Mutating a nanobody against an anaerobic ribonucleoside-triphosphate reductase activating protein

The target, from Clostridium and possibly one domain of the full protein, is: MNYAQIRKLDVTNGPNIRTTLFVSGCTHNCNGCFNKDQQNFNYGTPFTKETEDEFIKLTMNPMVKGVNILGGEPMQQIKDNTLLNLLRRIKKETKKPIWMWSGYTFEQIIDNPKRLELLKEVDVFNRWKI

The starting nanobody is: EVQLLESGGGLVQPGGSLRLSCAASGRTFNIERTGWFRQAPGKGREFVATIRRSDGSTYYGDSVKGRFTISRDNSKNTAYLQMNSLRAEDTAVYYCAALLVLDDSPNGTILRLYWGQGTQVTVSS

Predicted complex (target, then binder):
Amino acid sequence: MNYAQIRKLDVTNGPNIRTTLFVSGCTHNCNGCFNKDQQNFNYGTPFTKETEDEFIKLTMNPMVKGVNILGGEPMQQIKDNTLLNLLRRIKKETKKPIWMWSGYTFEQIIDNPKRLELLKEVDVFNRWKI
Amino acid sequence: EVQLLESGGGLVQPGGSLRLSCAASGRTFNIERTGWFRQAPGKGREFVATIRRSDGSTYYGDSVKGRFTISRDNSKNTAYLQMNSLRAEDTAVYYCAALLVLDDSPNGTILRLYWGQGTQVTVSS
């Protein structure tokens, strides 16, 4: 999994101050997409174990009230368990609420067992209308 | 805030039937869908069935289609799962879930998923 950006103290997505991960890669092919570079799965930086440890540390900041998963398409980060392991660790170690954005419909998520595993770890799901 | 309470689980022989209930309480007006999911020992959670509150439309997982029927009673804020022709592979903890629409705008829809505590279904000869 690659990521385009981490915002340590994000005030523009979701309620309160949140730590935001922008994953790279999307096959939705949205017309007028602002983040065309983020459509490329190889864009940005590899999400390593060191990246995961740093992300958890950022979320421990008392000002951070939650976690956002945005980017290209988070529900396409299912080729391995990198994202799933991060979400489980956030729940276990920080107990802070997780918001995720996706262009998929609810049906498209629940029909895929790996997407359903991700959804189970999410507190609030934000669906883009494209 | 929504609370979900499942009931109706138990032990049944292969070929038997059970009816599960999911009673919703709290802020139930925002529920857009109610559904059933199941988790067998050592496996991930699997989609079973869902029903849309607005039009009653239903959707089923392939492994249960034709054997299970989801329905609702809006006067009791309760969804039901009728399980017929039960098989050993249907053995699992069954979870009710409610999908709430928190906000719906031209730019996107904000959804929240609530889970029940689960009810055990065991199909054994």

The site combines a helical face, including target Phe106, Glu107, Ile110, Asp111, Leu116 and Leu119, with a strand running from Val124 towards Lys129. The nanobody meets the helices with CDR1, CDR2, its framework and part of CDR3, while another stretch of CDR3 pairs with the strand. Numbering is sequential along each chain, not by an antibody scheme, and all mutations are in the nanobody. Every structure and binding effect here is computed, not measured.

With p.Asp104Trp in CDR3, the modelled complex seems far more loosely bound. Asp104 forms a salt bridge with target Lys129, whereas the tryptophan mutant cannot be placed reliably on the target. Lost charge pairing is a plausible cause, though the bulky ring may contribute.

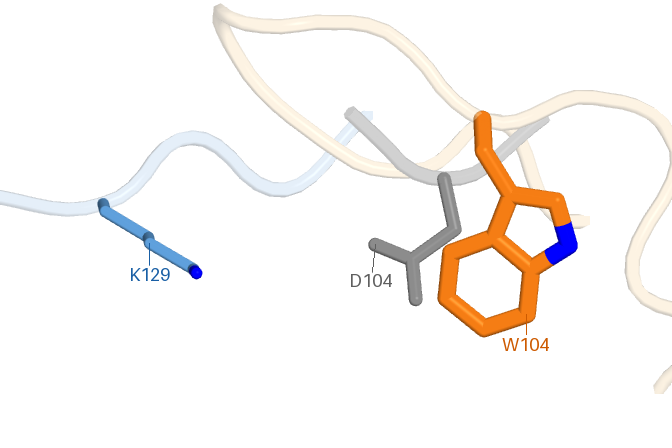
The p.Asp104Trp mutation beside target Lys129, with the old side chain gray, the new one orange and target residues blue. Dashes in these pictures mark polar contacts in a single prediction; the description keeps to bonds found in a majority of the models.

Predicted binding deteriorates sharply after p.Thr109Phe and p.Leu113Asp together. In CDR3, Thr109 pairs backbone to backbone with target Arg127, and Leu113 rests against target Leu119. The mutant has no dependable pose. A charge at a hydrophobic contact could be costly, but so could a large ring in the paired strand.

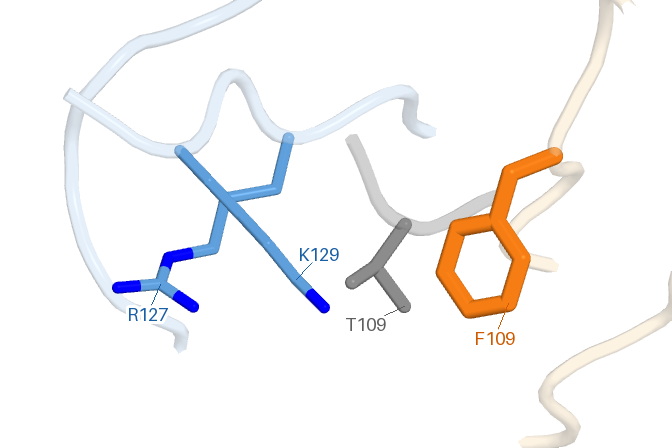
The p.Thr109Phe mutation overlaid on the earlier design's pose, with target Arg127 and Lys129.

Combining p.Tyr59Lys in CDR2 with p.Ile110Tyr in CDR3 is expected to leave binding about unchanged. Tyr59 lies against target Glu107 and Asp111 and hydrogen-bonds to the latter; lysine replaces this with a salt bridge to Asp111. The nanobody's Ile110 packs against target Asn126, while tyrosine also reaches Trp99 and Val124 and hydrogen-bonds to Asn126. Nanobody Leu102 gains contact with Val124, and Thr109 a backbone hydrogen bond to Asn126. A gain may be offsetting a loss, or both mutations may be neutral. Neither is kept.

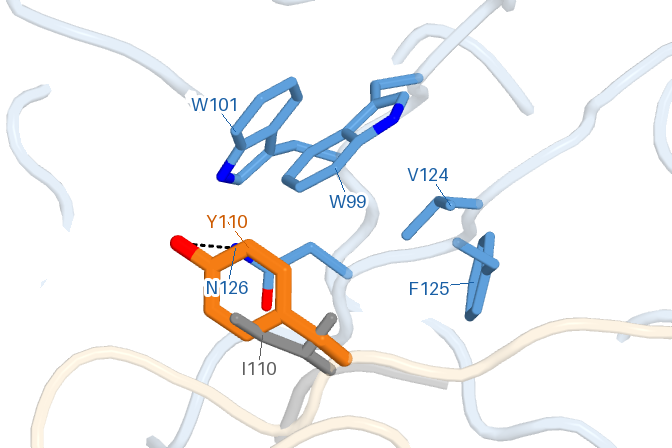
The p.Ile110Tyr mutation with target Trp99, Trp101, Val124, Phe125 and Asn126.

With p.Gly108Asp and p.Leu113Tyr in CDR3, the predicted complex seems much looser. Gly108 only grazes target Arg127 and Lys129, and Leu113 contacts target Leu119. An acid near those basic residues looks reasonable, yet no convincing pose emerges. Tyrosine may be too large at 113, but its effect cannot be separated from that of the aspartate.

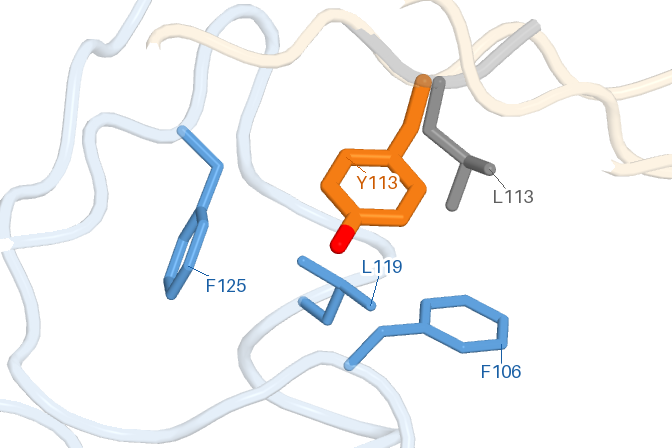
The p.Leu113Tyr mutation with target Phe106, Leu119 and Phe125.

Computed binding remains comparable after p.Ser105Trp. This CDR3 position hydrogen-bonds to target Lys129 through its backbone, which tryptophan does equally. Nanobody Asn107 adds a backbone bond to Lys129, but the ring itself finds no partner, and serine stays.

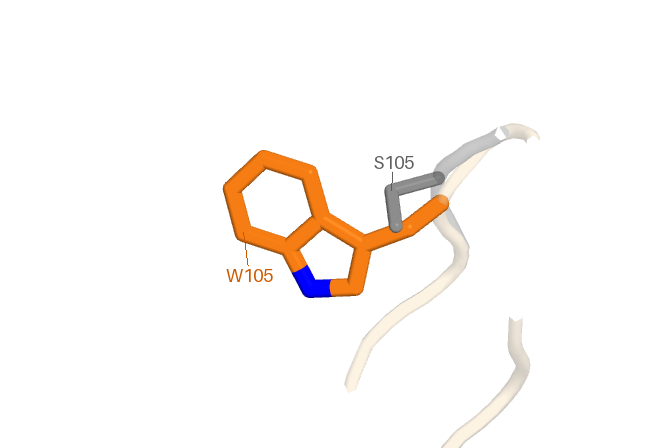
The p.Ser105Trp mutation, with no target residue near enough to draw.

The p.Tyr59Gly mutation is expected to weaken the complex. Glycine gives up the packing against target Glu107 and Asp111 and the hydrogen bond, and makes no lasting contact in return. This CDR2 position apparently needs a side chain that reaches the acidic patch, as both tyrosine and lysine do.

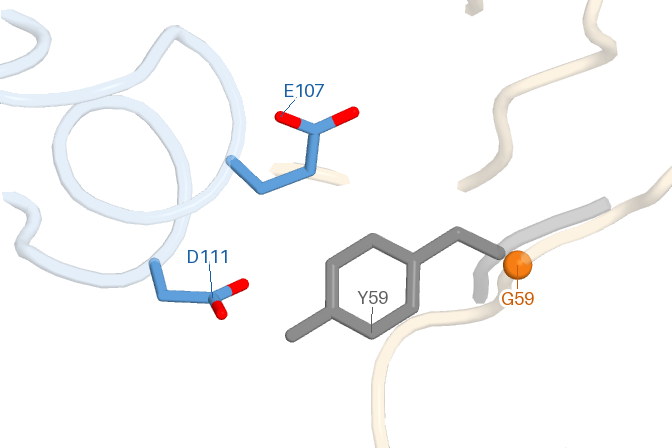
The p.Tyr59Gly mutation with target Glu107 and Asp111.

With p.Ser105Gly, the modelled complex seems just as tightly bound. The backbone hydrogen bond to target Lys129 survives without any side chain, which probably explains why residues as different as glycine and tryptophan are tolerated. The starting sequence remains the best design so far.

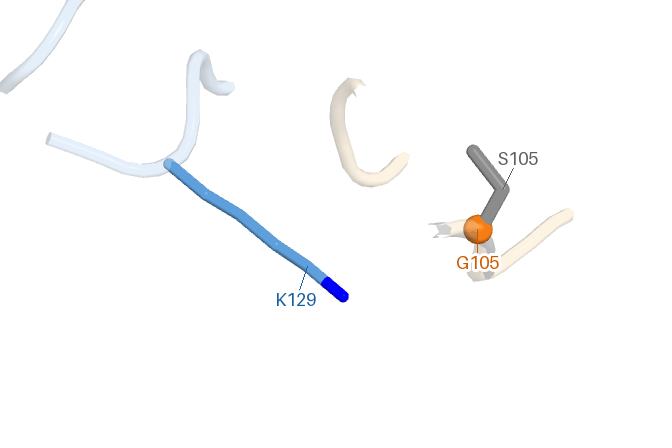
The p.Ser105Gly mutation with target Lys129.

Predicted binding improves after p.Gly108Leu. Where glycine hardly meets the target, leucine lies across its Asn126, Arg127 and Trp128, and nanobody Asn107 gains a backbone bond to target Lys129. The hydrophobic side chain probably covers unused surface and may steady the strand pairing. This mutant becomes the best design so far.

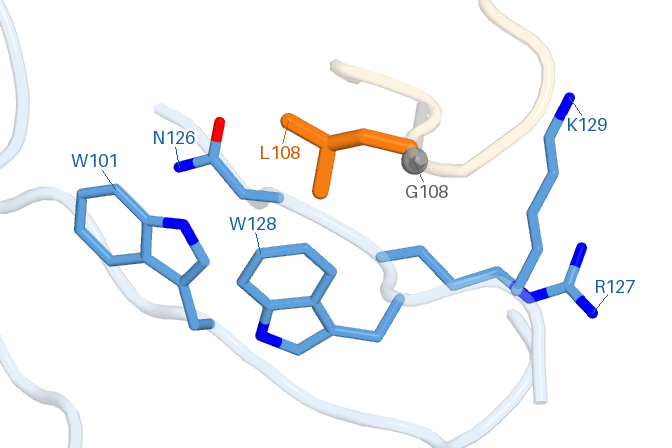
The p.Gly108Leu mutation with target Trp101, Asn126, Arg127, Trp128 and Lys129.

The p.Leu113Met mutation is expected to make little difference to the complex. In the current design, Leu113 touches both Phe106 and Leu119 of the target; methionine keeps only Phe106. A flexible hydrophobic residue seems adequate here, but it offers no advantage and leucine stays.

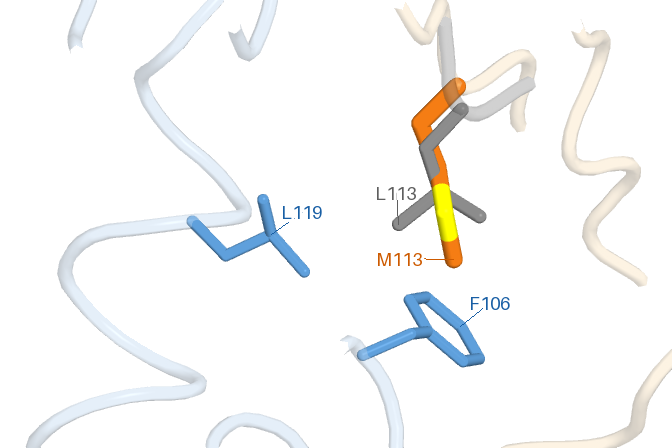
The p.Leu113Met mutation with target Phe106 and Leu119.

With p.Arg33Lys in CDR1, the computed complex seems more tightly bound. Arginine packs against target Phe106 and forms a salt bridge with Glu107. Lysine keeps only the salt bridge, while nanobody Tyr59 picks up packing against Glu107. The slimmer side chain may let its neighbours settle, though the contacts do not clearly account for the gain. Lys33 joins Leu108 in the best design so far.

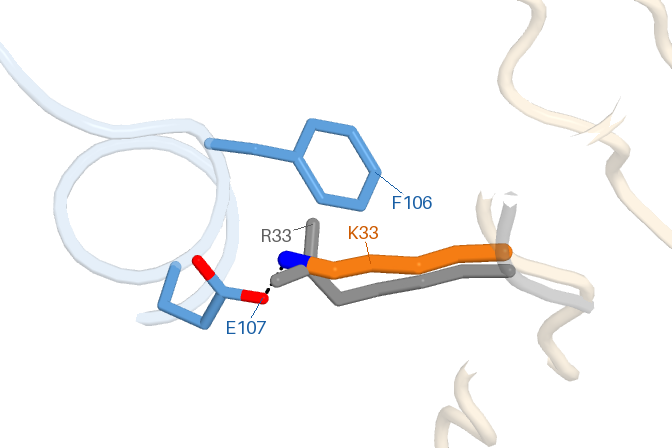
The p.Arg33Lys mutation with target Phe106 and Glu107.

Predicted binding falls steeply after p.Asp104Pro. The salt bridge to target Lys129 disappears, proline makes no steady contact, and framework Arg45 loses a backbone hydrogen bond to target Glu117. Proline may also distort the loop, but it shares with tryptophan the lack of a negative charge, which points to the salt bridge as important.

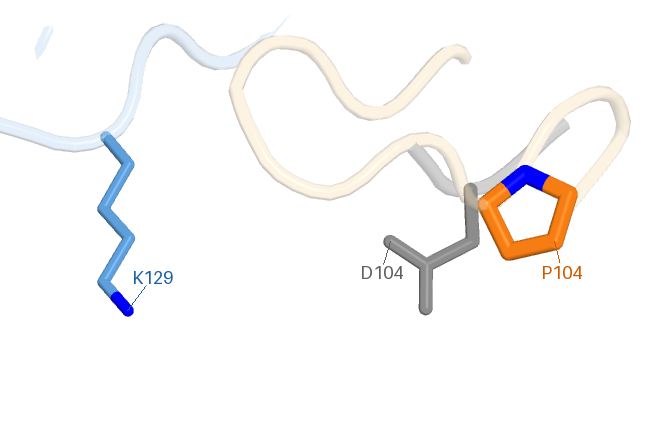
The p.Asp104Pro mutation with target Lys129.

Together, p.Asp104Glu and p.Ile110Arg are expected to strengthen the complex. Glutamate preserves the salt bridge with target Lys129. Arginine extends isoleucine's contact with target Asn126 to Trp99 and Val124, and hydrogen-bonds to Asn126, plausibly because it combines a long aliphatic stem with a polar tip. Nanobody Leu102 gains Val124, while Arg45 loses its bond to target Glu117. The new contacts centre on 110, but tyrosine made similar ones without a net gain, so neither mutation can take sole credit. Both enter the best design so far.

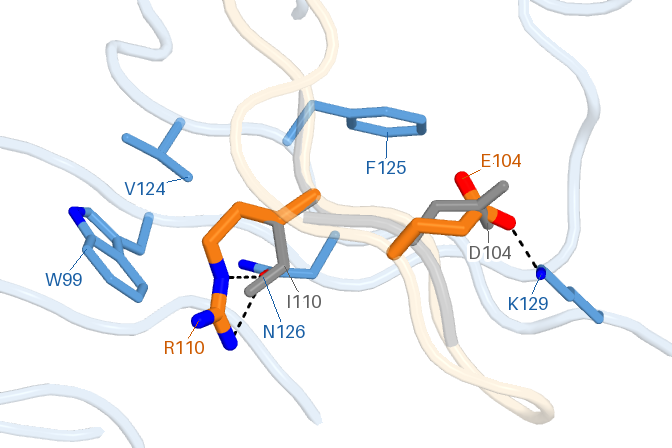
The p.Ile110Arg and p.Asp104Glu mutations with target Trp99, Val124, Phe125, Asn126 and Lys129.

With p.Pro106Met in CDR3, the modelled complex seems about as tight as before. Both residues merely brush target Lys129, and the loss of packing between nanobody Tyr59 and target Asp111 has no evident cost. The position appears peripheral, and proline is retained.

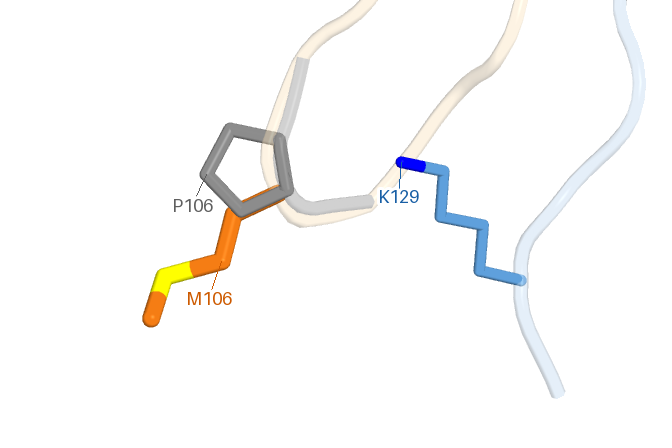
The p.Pro106Met mutation with target Lys129.

Computed binding stays comparable after p.Lys33Asn. The salt bridge to target Glu107 becomes a hydrogen bond, and asparagine packs against target Phe106. Nanobody Arg52 now forms a salt bridge with Glu107, Glu32 forms one with target Arg127, and Thr50 meets target Ile110, while Trp115 leaves target Lys120. These shifts may make up for the missing charge, so 33 apparently need not be basic. Lysine stays.

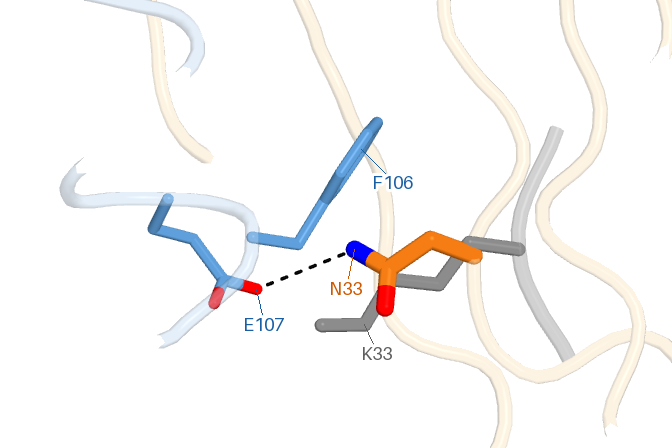
The p.Lys33Asn mutation with target Phe106 and Glu107.

The p.Thr50Asn mutation in CDR2 is expected to leave the complex much as it is. Threonine sits at the fringe of target Phe106, Glu107 and Ile110, and asparagine makes a hydrogen bond to Glu107. That carboxylate already has partners, and another bond may barely repay the water it displaces. The mutation is not kept.

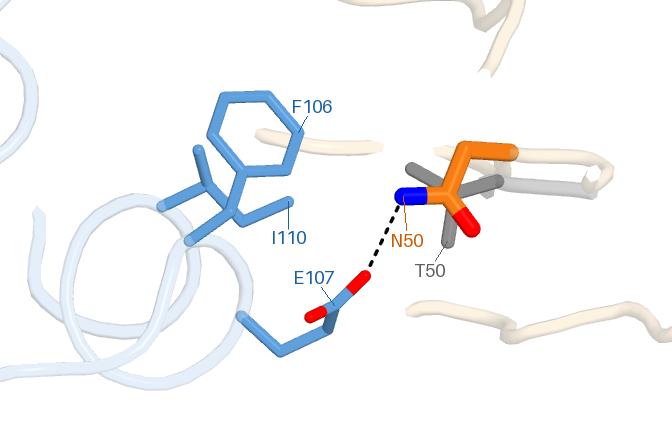
The p.Thr50Asn mutation with target Phe106, Glu107 and Ile110.

With p.Ser105Thr, the predicted complex again seems just as tightly bound. The backbone bond to target Lys129 persists, and nanobody Glu104 adds some packing against that lysine. As with tryptophan and glycine, the side chain seems to matter little, and serine remains.

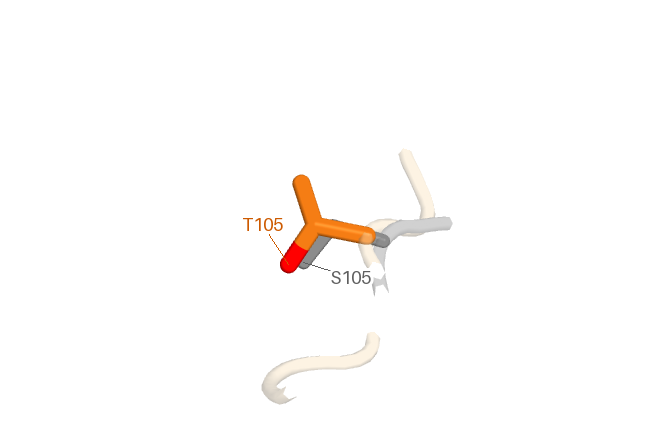
The p.Ser105Thr mutation, with no target residue close enough to be shown.

Modelled binding deteriorates after p.Leu108Asn and p.Arg110Ile. Asparagine trades leucine's packing across target Asn126, Arg127 and Trp128 for a hydrogen bond to Asn126. Isoleucine only skims target Val124, Phe125 and Asn126, giving up arginine's packing and hydrogen bond, and nanobody Leu102 loses Val124. Reduced coverage of the strand probably explains the decline, though the share of each mutation is unknown. Neither is carried forward.

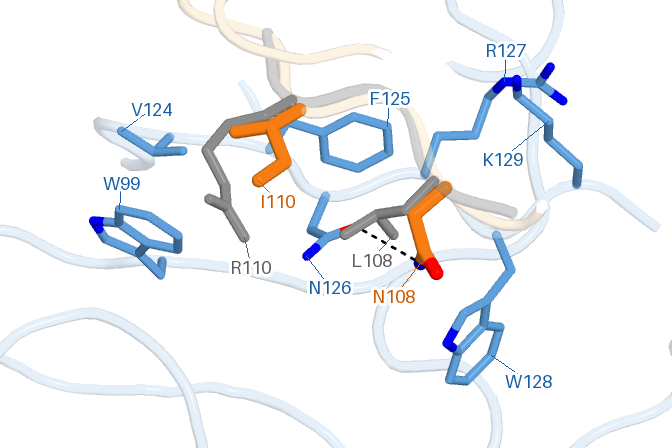
The p.Leu108Asn and p.Arg110Ile mutations with target Trp99, Val124, Phe125, Asn126, Arg127, Trp128 and Lys129.

The best design overall carries p.Arg33Lys, p.Asp104Glu, p.Gly108Leu and p.Ile110Arg. It is predicted to bind far better than the starting nanobody, with a confidently modelled interface.

Its sequence is: EVQLLESGGGLVQPGGSLRLSCAASGRTFNIEKTGWFRQAPGKGREFVATIRRSDGSTYYGDSVKGRFTISRDNSKNTAYLQMNSLRAEDTAVYYCAALLVLDESPNLTRLRLYWGQGTQVTVSS

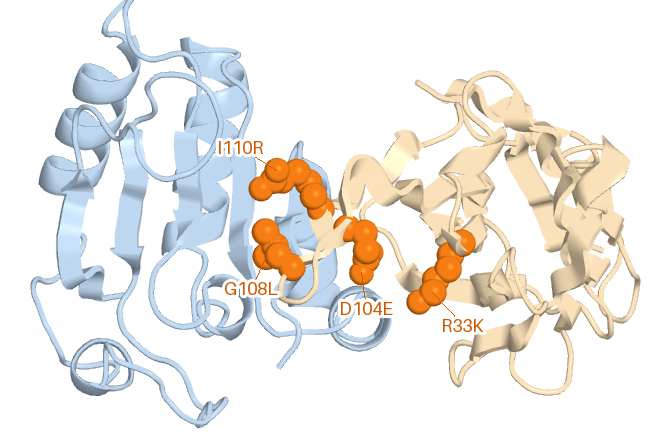
The final complex, with the target pale blue, the nanobody pale orange and side chains that differ from the start as orange spheres.

Along the target's strand, the predictions favor a CDR3 that pairs its backbone at 107, 109 and 111 with target Lys129, Arg127 and Phe125. They favor an acid at 104 facing Lys129, and a hydrophobic residue such as leucine at 108 covering Asn126 to Trp128. Arginine at 110, reaching target Trp99, Val124 and Asn126, is also favored, although it was introduced only alongside Glu104. Positions 50, 105 and 106 tolerate the substitutions tried without benefit.

On the helical face, the predictions favor lysine or asparagine at 33 for target Glu107, a side chain such as tyrosine at 59 that reaches Asp111, and leucine or methionine at 113 against Phe106. Nanobody Phe37, Phe47 and Leu99, never mutated here, provide hydrophobic packing against target Phe106, Ile110 and Leu116. The changes to avoid are removing the acid at 104, stripping the side chain from 59, and giving up the packing at 108 and 110 together. Aspartate or tyrosine at 113, phenylalanine at 109 and aspartate at 108 are also suspect, though each was seen only in a double mutant.